Nanobody replacements against the DNA-binding protein SSO0352

The surface this nanobody covers on the DNA-binding protein SSO0352 consists of two helical stretches and the loop between them. Leucine and isoleucine side chains form a nonpolar patch there, bordered by glutamines and charged residues.

Target sequence: MSTPNSYDDEELEELLRRKAAQEQKRIEEERKRKAELESQKESILRVILTPEARQRLTNIKLVKPEFAESLENQLIALAQSGRIKIPITDEELKQILEQISQQNRRDFKIQIRERGWK

Starting nanobody sequence: QVQLVESGGGLVQAGASLRLSCAASGSLSDVIPIHMGWYRQAPGKQRELVAAIDSFGGDTNYADSVKGRFTISRDRAKNMVYLQMNSLKPEDTAVYYCNFEFLKDLKFRSSWGQGTQVTVSS

Co-folded model of the target and the binder:
């Protein structure tokens, strides 16, 4: 029941099964690699942050995971460069976060004024 | 991106005091400060460090020629750094530049102000 230029139904099903298995393996390998990178990052963060600063960053990660990851990468780069004193304290982390919050509020106020609200 | 504006320079008599201010503005929401400080350059001389303050740990560093007379301080909330200059001498005559070292997008960057003239007459 096969044509000369096509796979039969059994051959096609096996090919699709193999591709699904390969994709599942790739997904699992990527999950494992991501978990290893996160564990390495956590080990570095334990060295470069005080316990209180590390907890604050973990709490931020629960609410704003992309922002927290970006900040973690930058703090790691700073610490590894030797340009800053470690460990980074919770007060210093709070000051960085406050700077970001104040800049966002300024941008919001400018937008309101330009739109002519009120 | 990050712009620095110095103020507070001028002409004063020896023994007087001046306070320099440096305001950082622009896109600061994704910037992590490393150092802020003051450099100076007199005619015919190389630019030299006067005073710097670390953003982490708060350590200060002063040129020997100004220790005990100059004090650097900052206001993180306003993104300001100050240089209080007491007991000014004619050799303090120079253009004073504000410097801001920071991390942005995983790259280390430095920004400089245009300078403010300090002239100390005898």
């Amino acid at each position: 029941m096969s044509t000369p230029n096509s796979y039969d139904d059994e051959e096609l099903e096996e090919l699709l099964r193999r591709k699904a298995a390969q994709e599942q393996k790739r997904i699992e390998e990527e999950r494992k690699r991501k978990a290893e990178l996160e564990s390495q990052k956590e080990s570095i963060l334990r060295v470069i942050l005080t316990p209180e600063a590390r907890q604050r960053l973990t709490n931020i990660k629960l609410v704003k995971p992309e922002f927290a990851e970006s900040l973690e990468n930058q703090l790691i780069a700073l610490a590894q460069s030797g340009r800053i004193k470690i460990p980074i304290t919770d007060e210093e982390l709070k000051q960085i976060l406050e700077q970001i919050s104040q800049q966002n509020r300024r941008d919001f106020k400018i937008q309101i004024r330009e739109r002519g609200w009120k | 991106q990050v712009q620095l504006v110095e103020s507070g320079g001028g002409l004063v008599q020896a023994g007087a005091s001046l306070r320099l201010s440096c305001a950082a503005s622009g896109s600061l929401s994704d910037v992590i400060p490393i150092h802020m400080g003051w450099y100076r350059q007199a005619p015919g001389k190389q630019r030299e460090l006067v005073a710097a303050i670390d953003s982490f740990g708060g350590d200060t560093n002063y040129a020997d020629s100004v220790k005990g007379r100059f004090t650097i301080s900052r206001d993180r909330a306003k993104n300001m750094v100050y240089l209080q200059m007491n007991s000014l001498k004619p050799e303090d005559t120079a253009v004073y530049y504000c410097n801001f070292e920071f991390l942005k997008d995983l790259k280390f960057r430095s920004s400089w102000g245009q300078g403010t003239q300090v002239t100390v007459s005898s």

Every structure and every effect on binding described here is computed, not measured. Numbering runs sequentially along each chain, without an antibody scheme. Each step alters the parent sequence, the best design so far, within its binding loops CDR1, CDR2 and CDR3.

What does V31I, a replacement in CDR1, do? It is expected to leave binding about the same, and the parent sequence stays. Valine and isoleucine both form a hydrogen bond to target Q99 through their backbone, which probably explains why an extra side-chain carbon matters little.

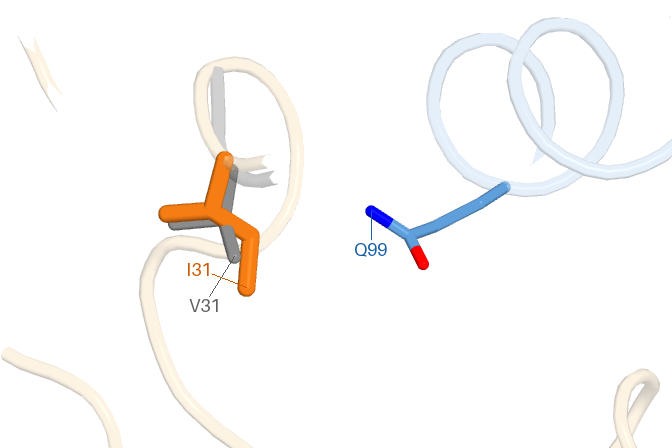
V31I is shown beside target Q99, with the old side chain gray, the new one orange and the target blue. Only one of the repeated predictions is pictured each time, with dashes for its possible hydrogen bonds; the description keeps to bonds found in a majority of the models.

How does G57R in CDR2 fare? It is expected to hurt badly. The glycine's backbone forms a hydrogen bond to target E92, whereas the arginine variant cannot be placed reliably. Although a positive charge might seem to suit a glutamate, there may be too little room for so long a side chain.

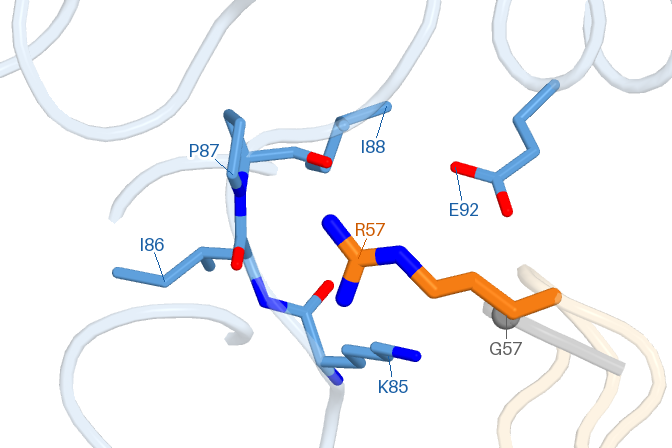
G57R is overlaid on the parent's pose near target K85, P87 and E92.

What if G57K+D105T+F108P alters CDR2 and CDR3 together? This is expected to hurt greatly. In the parent, G57 bonds to target E92, D105 grazes target Q74, and F108 rests against target L78, S81 and R83. The new contacts are uncertain. Proline removes an aromatic ring and constrains the backbone, but its effect cannot be separated from the others.

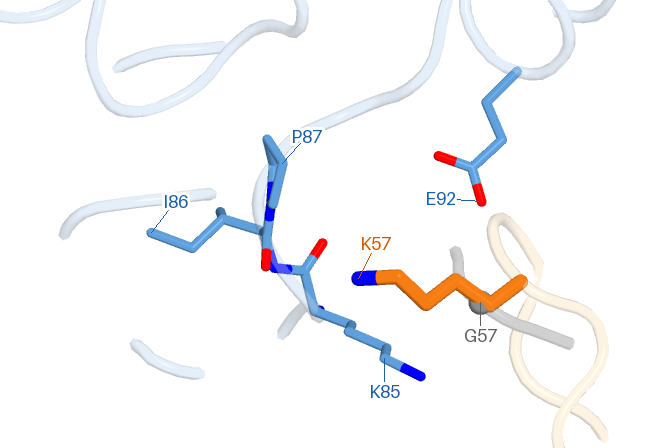
G57K is superimposed on the parent's pose beside target K85 and E92.

Does L103G+L106V in CDR3 help or hurt? The pair is expected to hurt. Binder L103 lies against target Q74 and L78, and binder L106 against target N73 and Q74. Shortening both plausibly removes useful nonpolar surface, though there is no dependable model of the variant to confirm it.

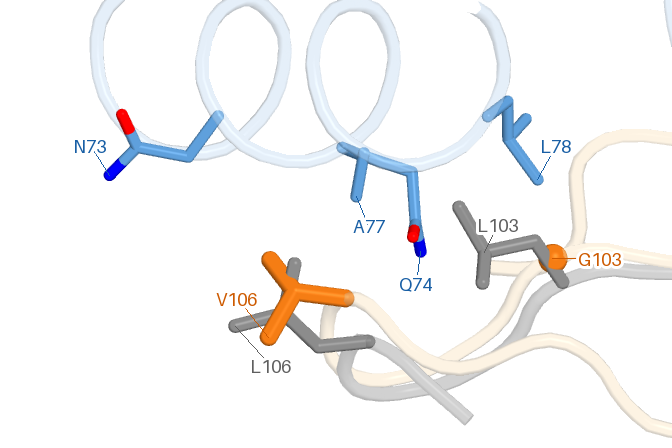
L103G+L106V is shown with target N73, Q74, A77 and L78.

What comes of G57I in CDR2? Isoleucine is expected to hurt severely. The parent's backbone bond to target E92 gives way to an uncertain arrangement. Since isoleucine is uncharged, bulk or restricted backbone freedom is a likelier problem to share with arginine than charge is.

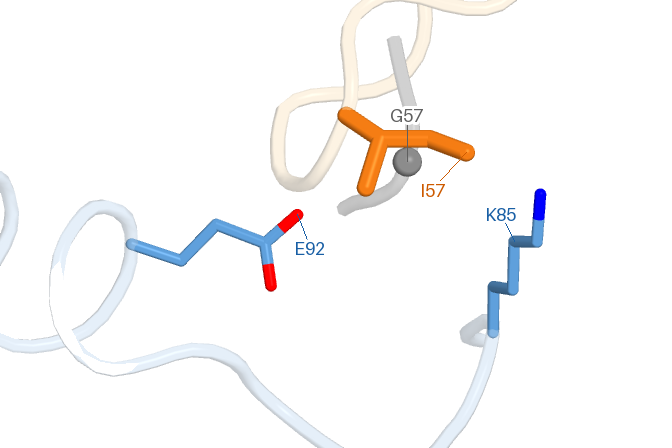
G57I is laid over the parent's pose near target K85 and E92.

How does CDR3 respond to D105Y? The replacement is expected to hurt a great deal. The aspartate only brushes target Q74, and the tyrosine variant has no trustworthy placement, so the contacts do not explain the result.

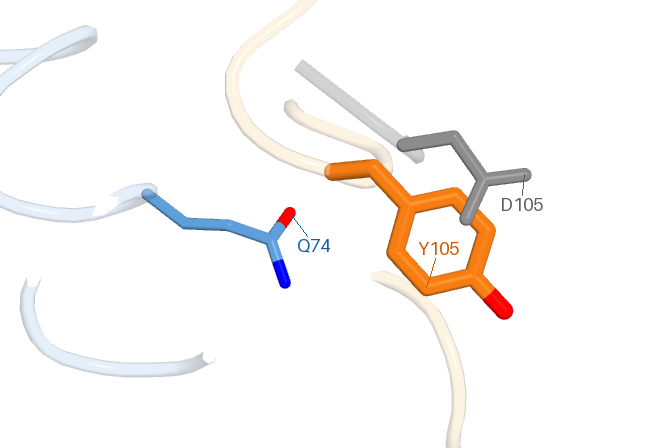
D105Y is overlaid on the parent's pose next to target Q74.

What follows from I32V+F56L, in CDR1 and CDR2? Together they are expected to hurt sharply. Binder I32 meets target Q74 and L78, while F56 spreads across target L78, I84, I88, E92 and I96. Two smaller side chains may leave this patch poorly covered, but their positions are unresolved and neither is tested alone.

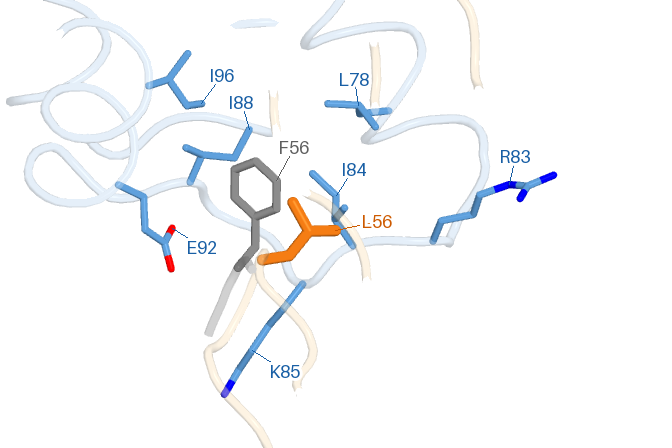
F56L is set on the parent's pose among target L78, I84, I88, E92 and I96.

What about D30Q+G57N+L106E, one replacement in each loop? The set is expected to hurt. Beforehand, D30 skims target Q74, G57 bonds to target E92, and L106 leans on target N73 and Q74. Afterward the binding geometry is unclear. Putting a charge where leucine packed could be costly, although either other replacement may contribute.

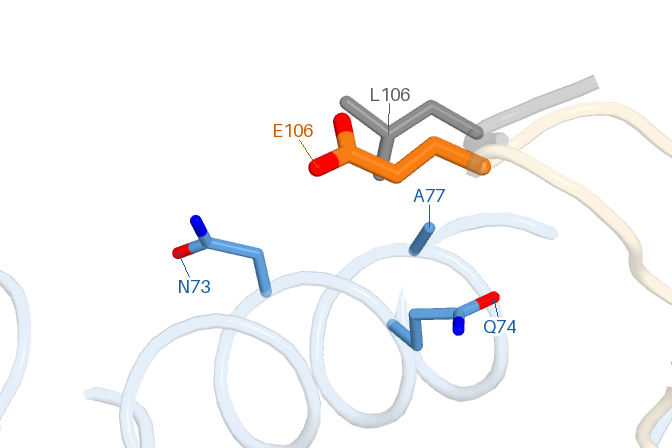
L106E appears with target N73, Q74 and A77.

How does I32Y+K104Q+F108W, in CDR1 and CDR3, compare with the parent sequence? It is expected to hurt heavily. Binder K104 hardly reaches target Q74, but I32 and F108 both press against target L78. Larger rings might crowd that shared patch, an inference made without a reliable structure of the variant.

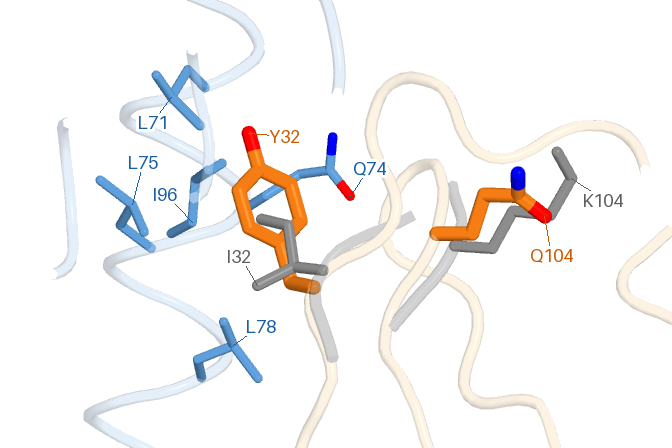
I32Y+K104Q is overlaid on the parent's pose near target Q74, L75, L78 and I96.

What is the effect of G26L in CDR1? It is expected to hurt. The glycine makes only glancing contact with target Q103, and the leucine's placement is uncertain, so contacts explain little. The loop may depend on glycine's flexibility.

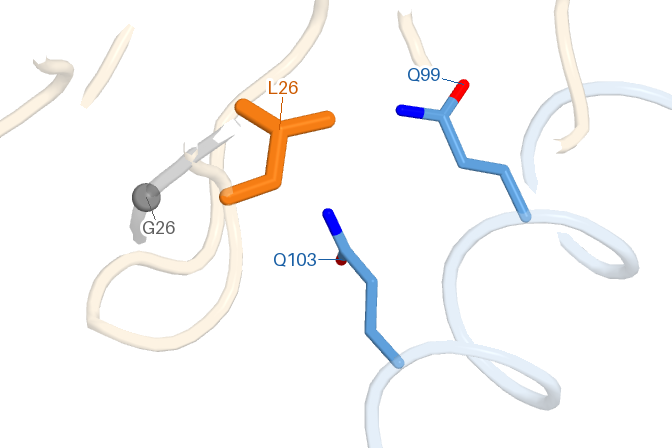
G26L is shown near target Q99 and Q103.

Where does G57S+F108Y, in CDR2 and CDR3, lead? The combination is expected to hurt greatly. It adds one hydroxyl where glycine bonded to target E92 and another on the ring that meets target L78, S81 and R83. The new contacts cannot be established, and this step alone cannot assign blame.

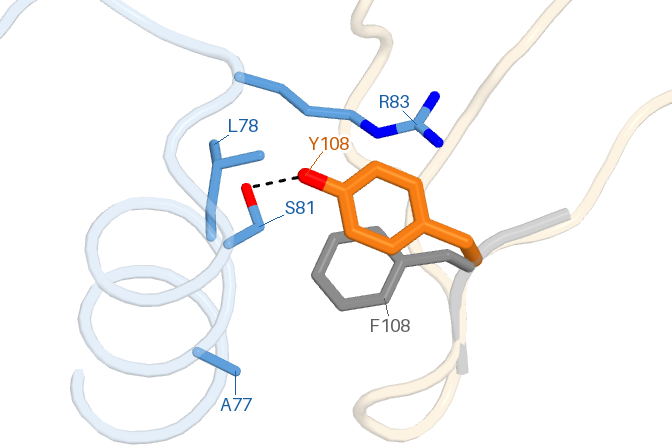
F108Y appears beside target A77, L78, S81 and R83.

What does G57S do by itself? It is expected to help, and it enters the parent sequence. Serine only grazes target E92, giving up glycine's backbone bond. Elsewhere, binder P33 gains contact with target I96, F56 reaches target L75, and framework N79 bonds to target Q99 as V31 releases it. The benefit may therefore come from a resettling of the interface that a small side chain permits. Comparison with the previous step also points to F108Y as the harmful replacement there, perhaps because its hydroxyl fits poorly.

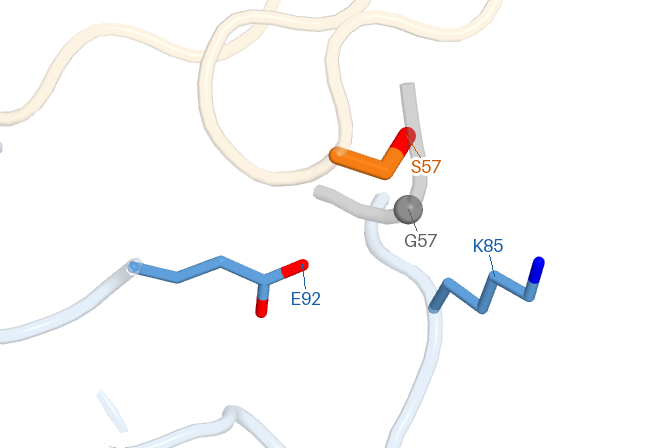
G57S is shown with target K85 and E92.

How does S57E fare at that same position? Glutamate is expected to hurt badly, so serine stays. Serine's light contact with target E92 is replaced by an unresolved arrangement. Repulsion between the glutamates is possible, but excess size would also account for arginine and isoleucine.

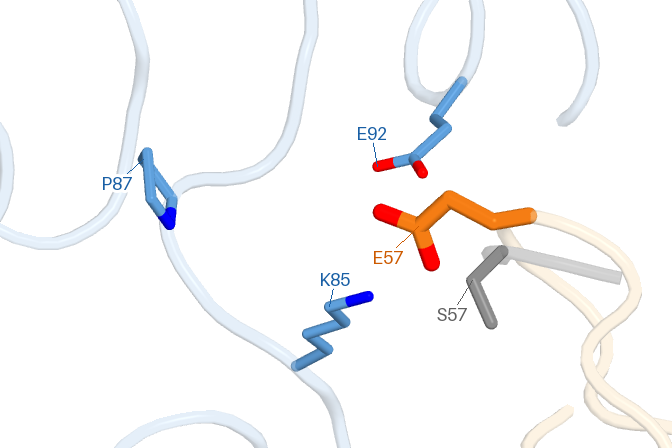
S57E is superimposed on the parent's pose near target K85, P87 and E92.

What happens with V31I+P33I in CDR1? The pair is expected to help, and both are carried forward. V31 scarcely reached target I100, whereas I31 makes a backbone hydrogen bond to target Q103. P33 rested on target I96, whereas I33 lies against target Q99 and bonds to it through the backbone. Binder H35 gains packing and a hydrogen bond with target R83, and F108 reaches target A77, while F56 loses target L75, L78 and I88. Removing proline frees a backbone NH and may let the loop follow the helix better. V31I alone was neutral in an earlier parent, but P33I is not isolated, so the credit belongs to the pair.

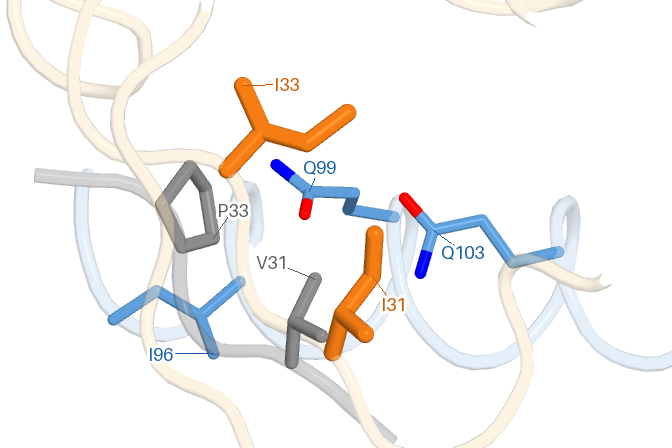
V31I+P33I appears with target I96, Q99 and Q103.

Does D54S+F56L+L103M, in CDR2 and CDR3, help or hurt? It is expected to help, and the result becomes the parent sequence. Binder position 54 has no lasting target contact before or after. L56 keeps phenylalanine's contacts with target E92 and I96 and adds I84, while M103 keeps leucine's with target Q74 and L78. Binder D30 gains a backbone bond to target Q103, I32 reaches target I96, and S57 settles against target E92, although L28 and I33 lose some packing. The new side chains may fit this interface more closely, but none can be credited alone. F56L also belonged to an unfavorable pair earlier, so its value may depend on its surroundings.

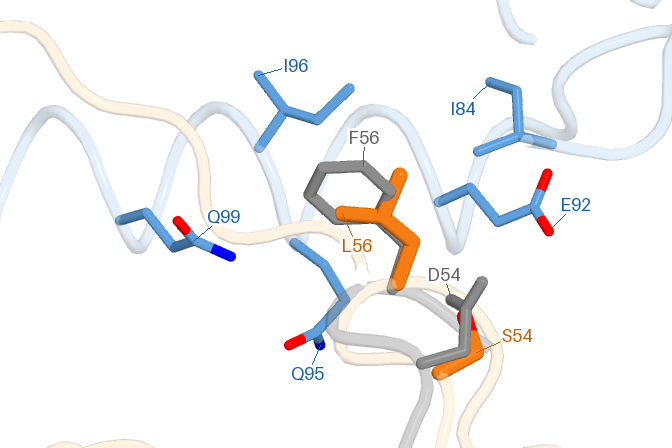
D54S+F56L is shown near target I84, E92, Q95, I96 and Q99.

What results from D59G+E101Q+F108L, also in CDR2 and CDR3? These are expected to hurt severely. In the parent, D59 and E101 form salt bridges with target K85 and R83 respectively, and F108 covers target A77, L78, S81 and R83. The variant cannot be positioned with confidence. Losing both negative charges and the ring plausibly leaves the target's basic loop poorly matched.

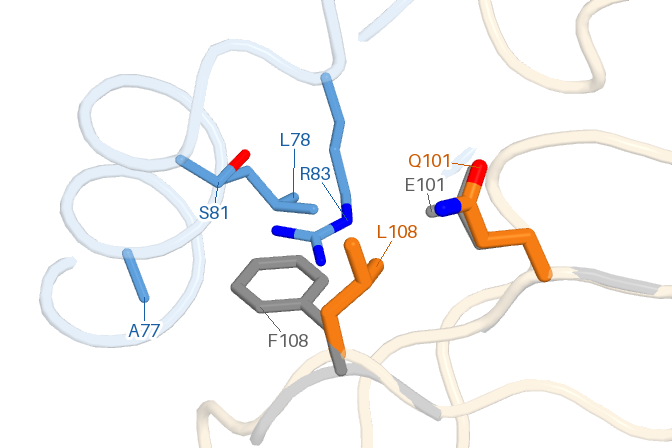
E101Q+F108L is overlaid on the parent's pose beside target A77, L78, S81 and R83.

How does I32F+F108H, in CDR1 and CDR3, turn out? It is expected to hurt a great deal. F32 retains isoleucine's contacts with target Q74, L78 and I96, but H108 keeps only target R83, losing A77, L78 and S81. Binder L56 loses target I84, E101 stops packing against target R83, and M103 shifts from target Q74 to A77. The smaller, more polar histidine seems a poor cover for this patch, though the bulkier F32 could also displace its neighbors.

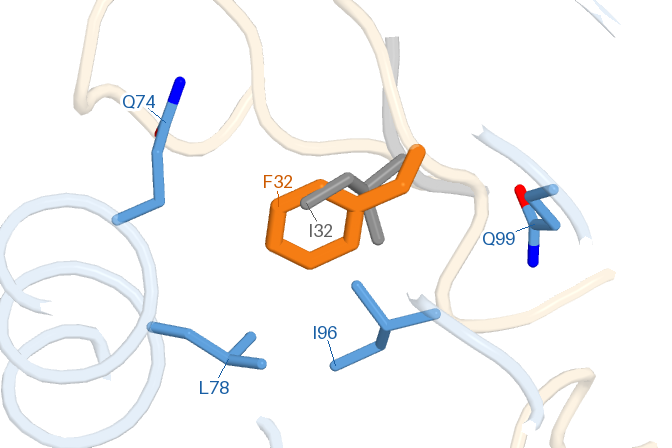
I32F appears among target Q74, L78, I96 and Q99.

What does L28Y+S57H+L106F, spread over all three loops, do? It is expected to hurt greatly. Y28 trades leucine's backbone bond to target Q103 for packing against target Q103 and R106. H57 keeps serine's contact with target E92, adds a hydrogen bond to it and reaches target K85. Binder F106 extends from target Q74 to N73 and A77. Meanwhile, E101 and F108 lose packing against target R83 and A77 respectively. With so many local gains, the contacts do not readily explain so large a setback.

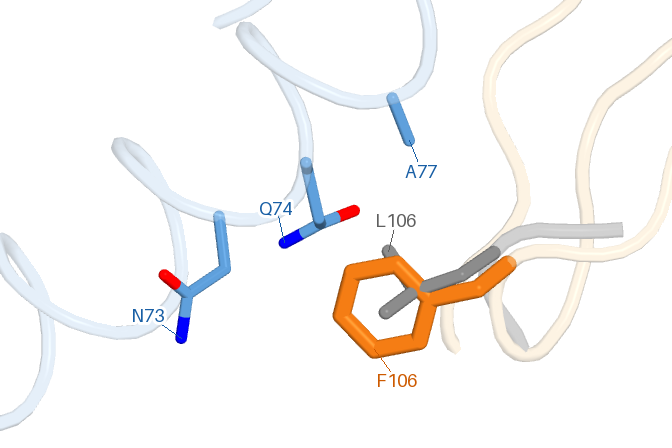
L106F is shown with target N73, Q74 and A77.

The best design overall carries V31I+P33I+D54S+F56L+G57S+L103M and is predicted to bind far better than the starting nanobody.

Its sequence is: QVQLVESGGGLVQAGASLRLSCAASGSLSDIIIIHMGWYRQAPGKQRELVAAISSLSGDTNYADSVKGRFTISRDRAKNMVYLQMNSLKPEDTAVYYCNFEFMKDLKFRSSWGQGTQVTVSS

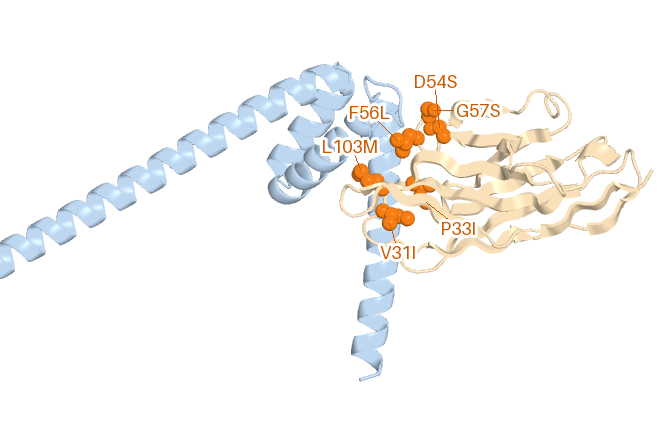
The whole final complex is shown with the target pale blue, the binder pale orange and the side chains that differ from the start as orange spheres.

The predictions favor a binder that covers target L78, I84 and I96 and the neighboring Q74 with nonpolar side chains: I32, I34, L56, M103, L106 and a plain phenylalanine at 108. Around that patch they favor polar partners. The CDR1 backbone bonds to target Q99 and Q103, with isoleucines at 31 and 33, framework R76 bonds to target Q95, and acidic D59 and E101 face target K85 and R83. Beside target E92, binder position 57 does best with a small serine.

The predictions disfavor larger residues at binder position 57, leucine at 26, and tyrosine at 105 or 108. Combined replacements also argue, less directly, against other changes at 108, resizing I32, shortening 103 and 106, or neutralizing the two acids. Extra contacts alone do not ensure better predicted binding on this surface.